The target is a bacterial four helix bundle protein.

Target sequence: MEKAKRFEDLWIWQQARELVKEVYSDFGPGSSASRDYGFKDRIQRASVSVMNNIAEGFERYSNAELARFLDIAKGSCGEVRRLYYTAEDLNYLSSETADQRRTVAKKISGGIASLATHVRSN

Starting nanobody sequence: EVQLVESGGGLVQPGRSLTLSCAASGFSVEFYRMGWYRQAPGKQRELVAAINPFTTYYADSVKGRFTISRDNAKNSIYLQMNSLRPEDTALYYCARLYYSFSTDAVVWGQGTQVTVSS

Predicted complex (target, then binder):
């Protein structure tokens, strides 16, 4: 198997995986948001969607399809970033932690966009 | 075919500088974690520096003296080695790194020798 084409080797996927762990930790049992089930469900699903859509794109036949899935992943990444403003406003976590999470999401989003541009150009 | 070709090694005096280059083909360095390893005689290969667009990593022994960089247009990575010491003497390898959990680098070059001596 050619290891150069595995989604696990992409740094954007690796960082998305780390972000998922942070989201579940931030809003898990015992957190300030533990009883806000709607918020937890939405941000957790959005974070997993980033990972899943990057990986799903690699299951497709063409670069055009891969780019489309990367666009979906980017949208989900933006949703995570946006929801950390909500979490901060509701005092579910510190402003420092929320800012750190948004910065991670922004960097992942930039990397997804770069890959999408790359695959559309080639 | 995935390939990494290192260059820029040589014999230098302590305190001097050297720049290593690594040209990649068969994949785009922008989307992967890339790094430099080194292996001194009788020692195990060690990770010296690594880079992706998100972060950089440096081994404590080189922090502040070595700088890793990436040039996407040339599909290359570089290692700027300043204030070289005799203990930096090693065969230096460019590598594409796995995500860290249990696996060494996937792809290695042939290596370029750096020798630091008077």
């Amino acid at each position: 198997m050619e290891k150069a084409k595995r989604f696990e080797d992409l740094w954007i996927w690796q960082q998305a995986r780390e972000l998922v762990k942070e989201v579940y930790s931030d809003f898990g049992p015992g957190s300030s948001a533990s009883r806000d089930y709607g918020f937890k469900d939405r941000i957790q699903r959005a974070s997993v969607s980033v990972m899943n859509n990057i990986a799903e794109g690699f299951e497709r036949y063409s670069n055009a399809e891969l780019a489309r899935f990367l666009d979906i992943a980017k949208g989900s990444c933006g949703e995570v970033r946006r929801l950390y403003y909500t979490a901060e406003d509701l005092n579910y976590l510190s402003s420092e932690t929320a800012d750190q999470r948004r910065t991670v999401a922004k960097k992942i989003s930039g990397g997804i966009a770069s890959l999408a541009t790359h695959v559309r150009s080639n | 075919e995935v390939q990494l070709v290192e260059s820029g090694g040589g014999l230098v005096q302590p305190g001097r500088s050297l720049t290593l280059s690594c040209a990649a083909s068969g994949f785009s360095v922008e989307f992967y974690r890339m790094g430099w390893y080194r292996q001194a005689p009788g020692k195990q290969r060690e990770l010296v520096a690594a880079i992706n667009p998100f972060t950089t990593y440096y081994a404590d022994s080189v922090k502040g003296r070595f700088t890793i960089s990436r040039d996407n247009a040339k599909n290359s990575i570089y290692l700027q080695m300043n204030s070289l010491r005799p203990e930096d003497t090693a065969l230096y390898y460019c590598a594409r790194l796995y995500y860290s959990f249990s696996t060494d680098a996937v792809v290695w070059g042939q290596g370029t020798q750096v020798t630091v001596s008077s």

All structures and binding effects here are computed predictions, not measurements.

What do P to L at position 53 and F to E at position 54 do to the nanobody's binding? They are predicted to impair it severely. Binder P53 and F54 both rest against target W11, and F54 also reaches Q15, V104 and K107. The variant cannot be placed reliably on the target. Losing a rigid proline and swapping an aromatic ring for a charge could each disturb this patch.

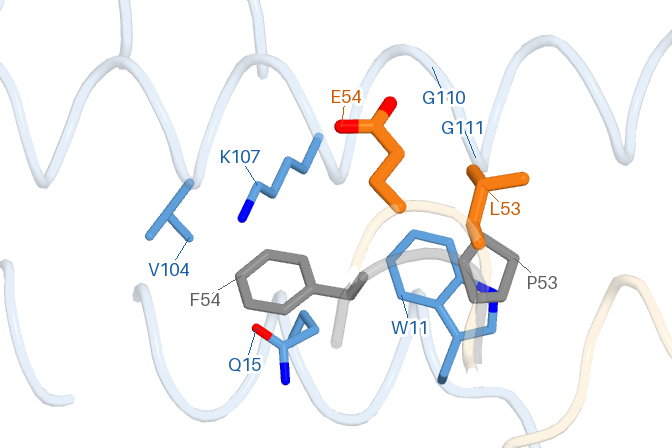
P to L at position 53 and F to E at position 54 near target W11, Q15, V104 and K107, with old side chains gray, new ones orange and target residues blue. The close-ups each come from a single predicted structure, whose polar contacts are dashed; the text follows the consensus of the predictions, so the two can differ.

Is P to L at position 53, with F to N at position 101, an upgrade over the working design? No, it is a large predicted downgrade, again with no dependable binding geometry. Binder F101 has no stable target contact to lose, so suspicion falls on the loss of P53, whose ring may shape CDR2 against target W11. That mutation is never tested alone, however.

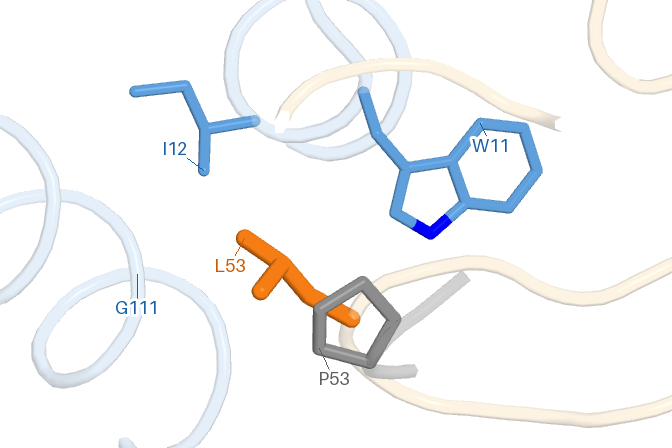
P to L at position 53 beside target W11, I12 and G111.

Would Y to N at position 32 and F to M at position 101 be expected to raise or lower binding? Lower it, most likely by a lot. Binder Y32 lies against target D9 and L10 and hydrogen bonds to the backbone of A4. Asparagine is probably too short to do the same, though the variant's placement is uncertain and the other mutation may contribute.

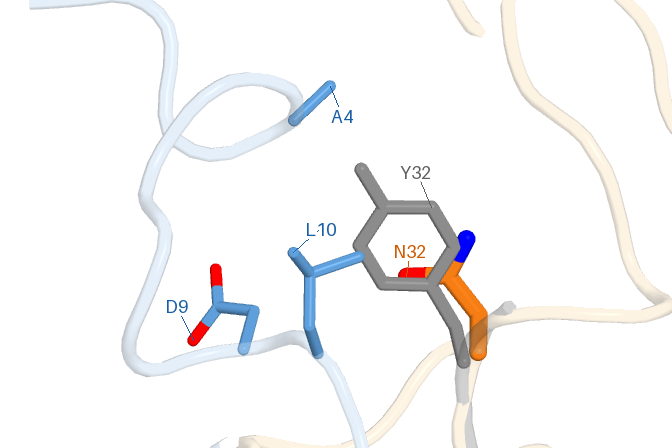
Y to N at position 32, overlaid on the working design's pose, with target A4, D9 and L10.

How does the variant with R to N at position 33 and A to G at position 105 fare? It is predicted to fare better, and becomes the working design. Neither old residue holds the target steadily, whereas binder N33 hydrogen bonds to target Q14, and the backbone of binder G105 to target R6. A short amide suits a glutamine partner, and glycine frees the backbone, so either could supply the gain.

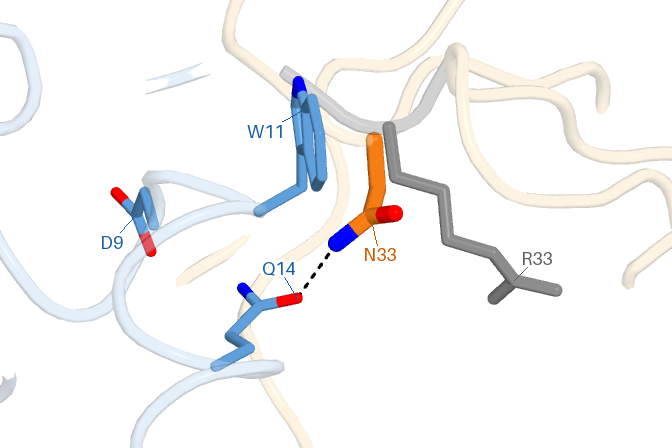
R to N at position 33 with target D9, W11 and Q14.

Does the variant with N to D at position 52 and Y to F at position 99 outperform the working design? No, it is predicted to underperform badly, and no trustworthy complex emerges. Beforehand, binder N52 sits against target W11, and binder Y99 against target W13, Q14 and R17. A charge beside the tryptophan at position 11 may be costly, and so may the lost tyrosine hydroxyl.

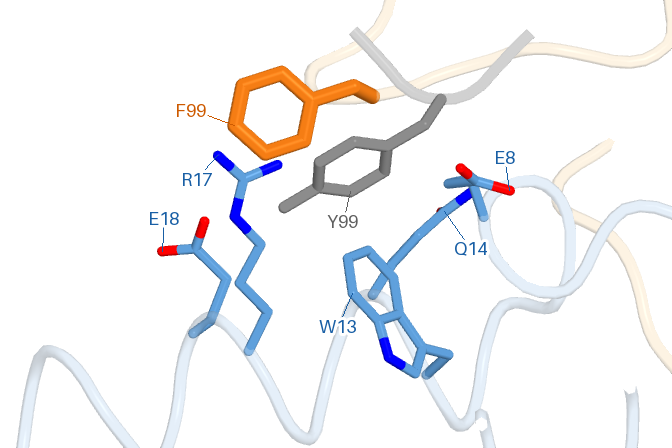
Y to F at position 99 among target E8, W13, Q14, R17 and E18.

Does Y to A at position 98 strengthen the binder's hold? Yes, predicted binding strengthens, and the mutation is kept. The tyrosine leans on target R6 and D9, which alanine only grazes. Elsewhere, binder E30 gains a hydrogen bond to target S114 and binder Y99 a backbone hydrogen bond to target D9, while binder R96 loses its bond to the target K3 backbone. Removing the bulky ring seems to let other residues settle more favorably.

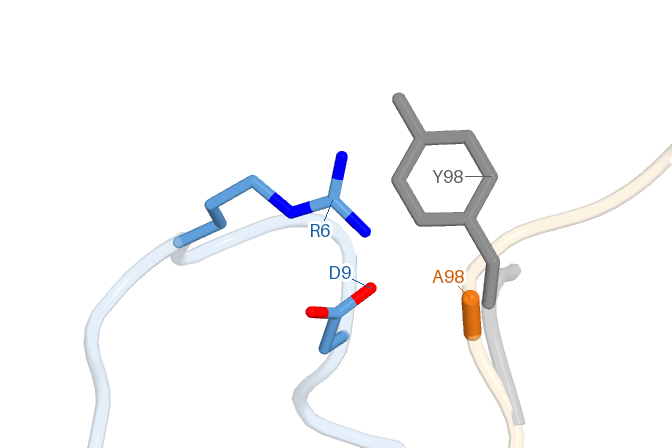
Y to A at position 98 beside target R6 and D9.

What do F to T at position 27 and F to W at position 54 do to binding? They leave it about unchanged in the prediction, and are not adopted. Binder position 27 has no lasting contact either way. Tryptophan at 54 covers the same target residues as phenylalanine, namely W11, Q15, V104 and K107, suggesting that this patch accepts a larger ring without rewarding it.

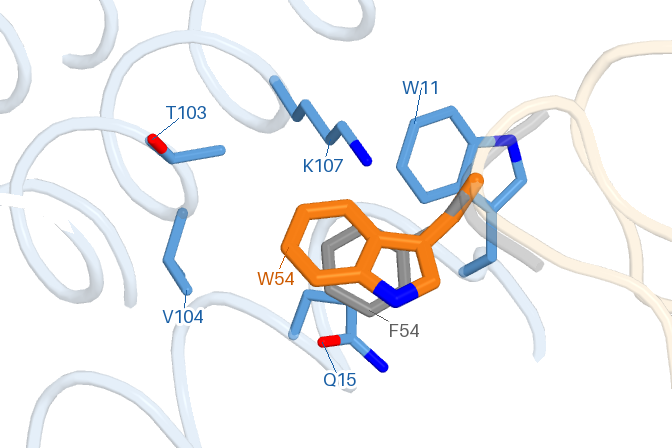
F to W at position 54 against target W11, Q15, V104 and K107.

Is S to A at position 28, with T to E at position 103, an upgrade? Yes, it is a predicted upgrade, and both mutations carry forward. Binder S28 hydrogen bonds to target H118, which alanine merely brushes, and binder position 103 has no regular partner before or after. The contacts do not explain this gain.

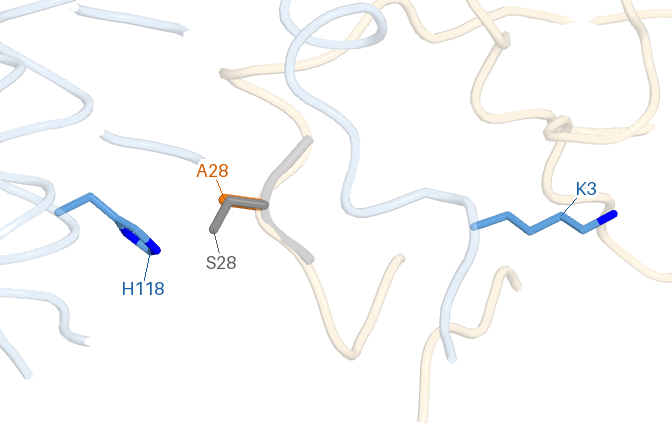
S to A at position 28 near target K3 and H118.

Would S to G at position 100 and V to T at position 106 be expected to raise or lower binding? Raise it, most likely, and both join the working design. Neither position engages the target consistently, just before or after the change. An effect on the shape or flexibility of CDR3 is possible, but the contacts offer no explanation.

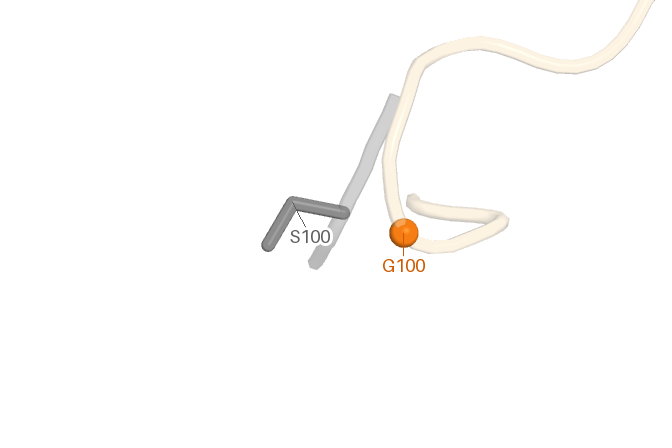
S to G at position 100, with no target residue near enough to draw.

How does the variant with Y to V at position 32 and R to S at position 96 fare? Far worse, by prediction. Binder Y32 fits against target D9 and L10, while valine only skims D9 and W11. Serine gives up binder R96's light touch on target K3, and binder Y99 loses its backbone hydrogen bond to target D9. Both side chains shrink, which may leave the loops less well supported.

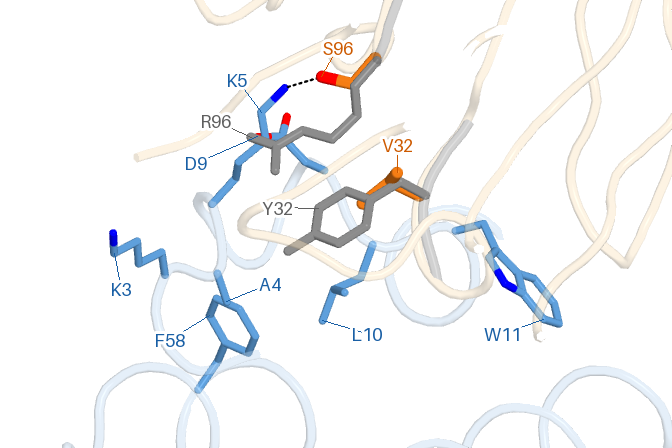
Y to V at position 32 and R to S at position 96 near target K3, D9, L10 and W11.

Does the variant with A to G at position 28 and R to I at position 96 outperform the working design? No, its computed binding falls far short. The faint contacts of binder A28 with target H118 and binder R96 with target K3 disappear, as does the hydrogen bond from binder E30 to target S114. With so little direct contact at either mutated position, altered loop conformation is a plausible cause.

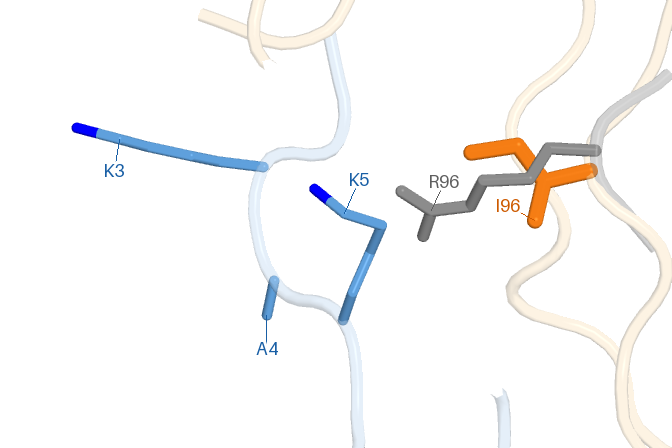
R to I at position 96 beside target K3, A4 and K5.

Do F to Y at position 31 and Y to V at position 99 strengthen the hold on the target? No, modelled binding gets weaker. Binder Y31 keeps the backbone bond to target W11 and the packing against S114, L115 and H118, and adds hydrogen bonding to S114. Binder V99, however, loses the tyrosine's contact with target W13 and its hydrogen bond to R17. Those losses may dominate, or the new hydroxyl at 31 may itself be unhelpful.

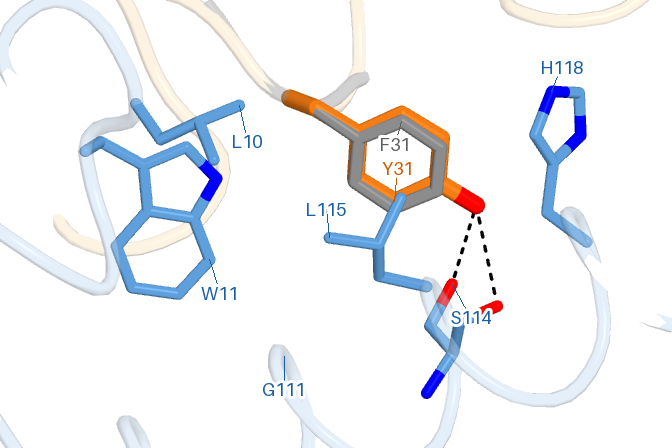
F to Y at position 31 among target W11, S114, L115 and H118.

What do N to S at position 33 and G to A at position 105 do to binding? They are expected to impair it. Serine preserves the hydrogen bond to target Q14, while alanine loses glycine's slight contact with target K3. Binder V2 now meets target A4, and binder R96 meets A4 and D9. But binder E30 loses its bond to target S114, and binder Y99 lets go of target E8 and D9, which suggests a shift to a poorer fit.

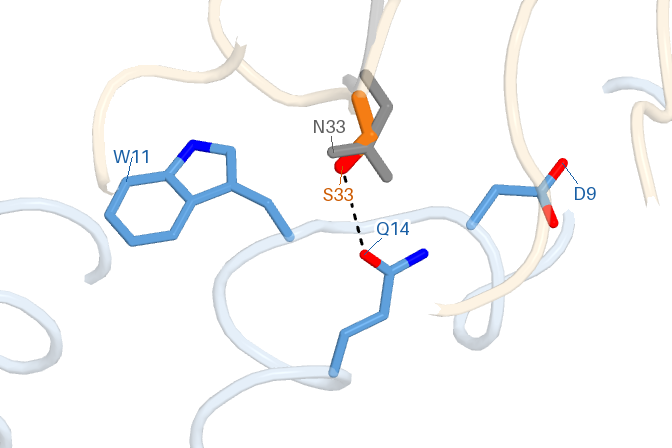
N to S at position 33 with target D9, W11 and Q14.

Is F to L at position 101 an upgrade over the working design? No, it is predicted to be a sideways move, and phenylalanine stays. Neither side chain makes a persistent target contact, which probably explains why one hydrophobic residue can stand in for the other.

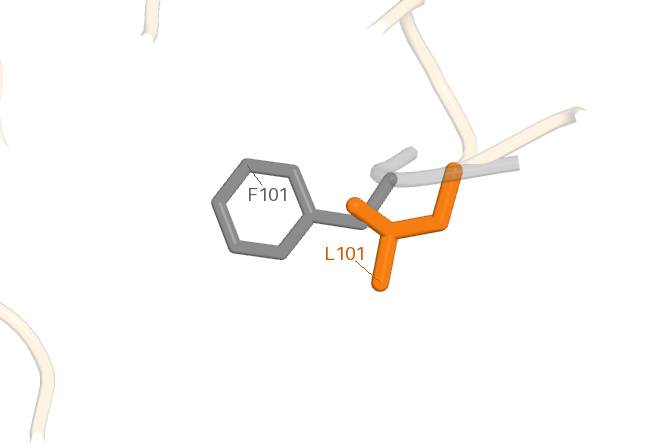
F to L at position 101, with no target residue within drawing distance.

Would N to D at position 52 and F to W at position 54 be expected to raise or lower binding? Lower it sharply, most likely. Binder D52 loses asparagine's contact with target W11, and binder W54 retains target W11, Q15 and K107 but not V104. The bond from binder E30 to target S114 also goes. Since W54 is tolerated in an earlier variant and both D52 variants do poorly, the aspartate is the likelier cause.

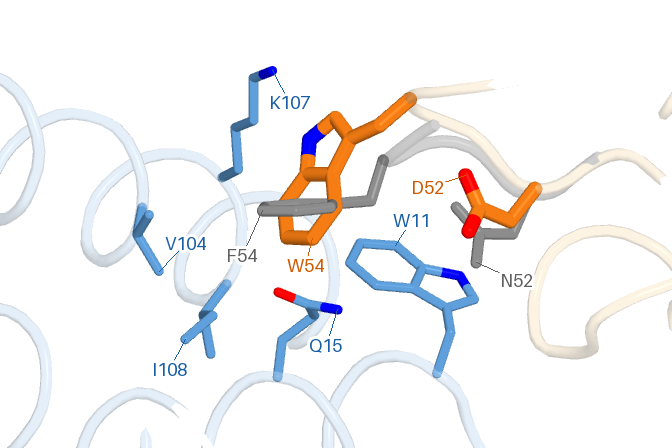
N to D at position 52 and F to W at position 54 near target W11, Q15, V104 and K107.

How does the variant with F to Y at position 31 and R to L at position 96 fare? It is predicted to fare much worse. Binder Y31 again adds hydrogen bonding to target S114, but leucine lacks arginine's glancing contact with target K3, and binder Y99 loses its backbone bond to target D9. Every variant replacing binder R96 drops steeply, hinting at a structural role, although each carries another mutation too.

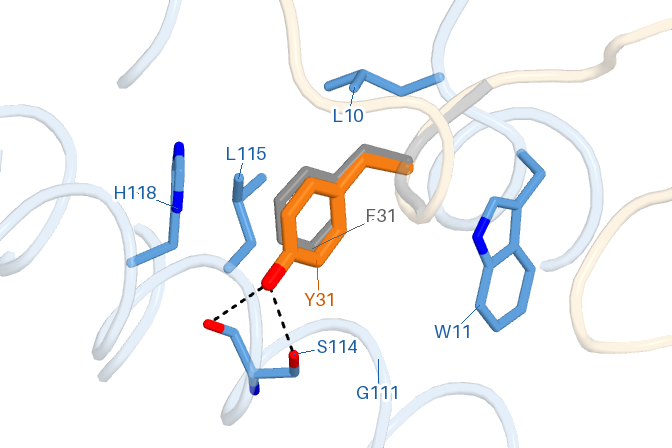
F to Y at position 31 beside target L10, W11, S114, L115 and H118.

Do Y to R at position 32 and F to D at position 54 strengthen the binder's hold? No, predicted binding gets far weaker, and the variant finds no convincing position on the target. Charged groups replace the ring that covers target D9 and L10 and the ring that covers target W11, Q15, V104 and K107. Opposite charges are available on D9 and K107, but any attraction apparently cannot make up for the lost packing.

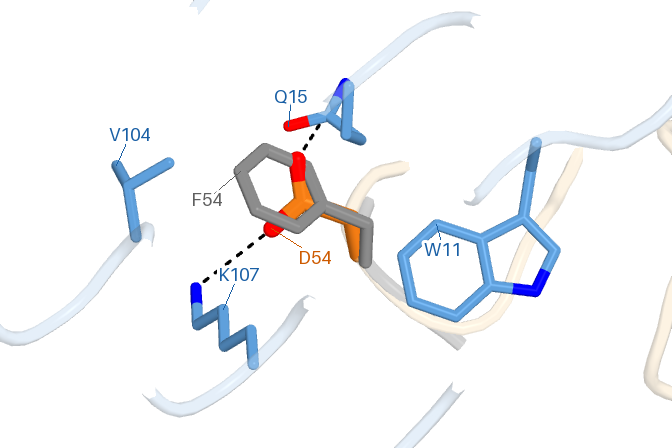
F to D at position 54 with target W11, Q15, V104 and K107.

The best design, predicted to bind far better than the start, carries S to A at position 28, R to N at 33, Y to A at 98, S to G at 100, T to E at 103, A to G at 105 and V to T at 106.

Its sequence is: EVQLVESGGGLVQPGRSLTLSCAASGFAVEFYNMGWYRQAPGKQRELVAAINPFTTYYADSVKGRFTISRDNAKNSIYLQMNSLRPEDTALYYCARLAYGFSEDGTVWGQGTQVTVSS

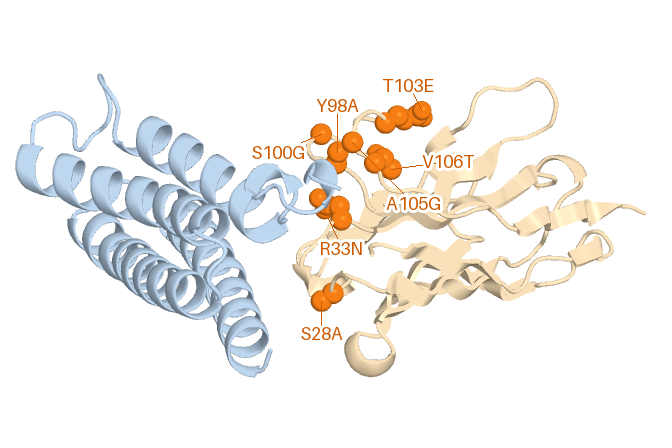
The final complex, with the target pale blue, the binder pale orange and side chains that differ from the start as orange spheres.

So what does this target want from a binder? The predictions favor surrounding target W11, with backbone hydrogen bonds from binder E30 and F31 and packing from a neutral N52, a proline at 53 and an aromatic ring at 54. They also favor binder F31 against target S114, L115 and H118, binder Y32 against target D9 and L10, and binder Y99 across target E8, W13 and Q14 with bonds to D9 and R17. Binder E30 and N33 supply polar partners for target S114 and Q14.

In CDR3, the predictions prefer alanine to tyrosine at 98, the only gain traced to a single mutation, and they support keeping R96 and, less certainly, the glycines at 100 and 105. They disfavor variants that put acids at binder positions 52 or 54, replace P53, or remove the rings at 32 or 99, and extra hydrogen bonds alone do not guarantee better predicted binding.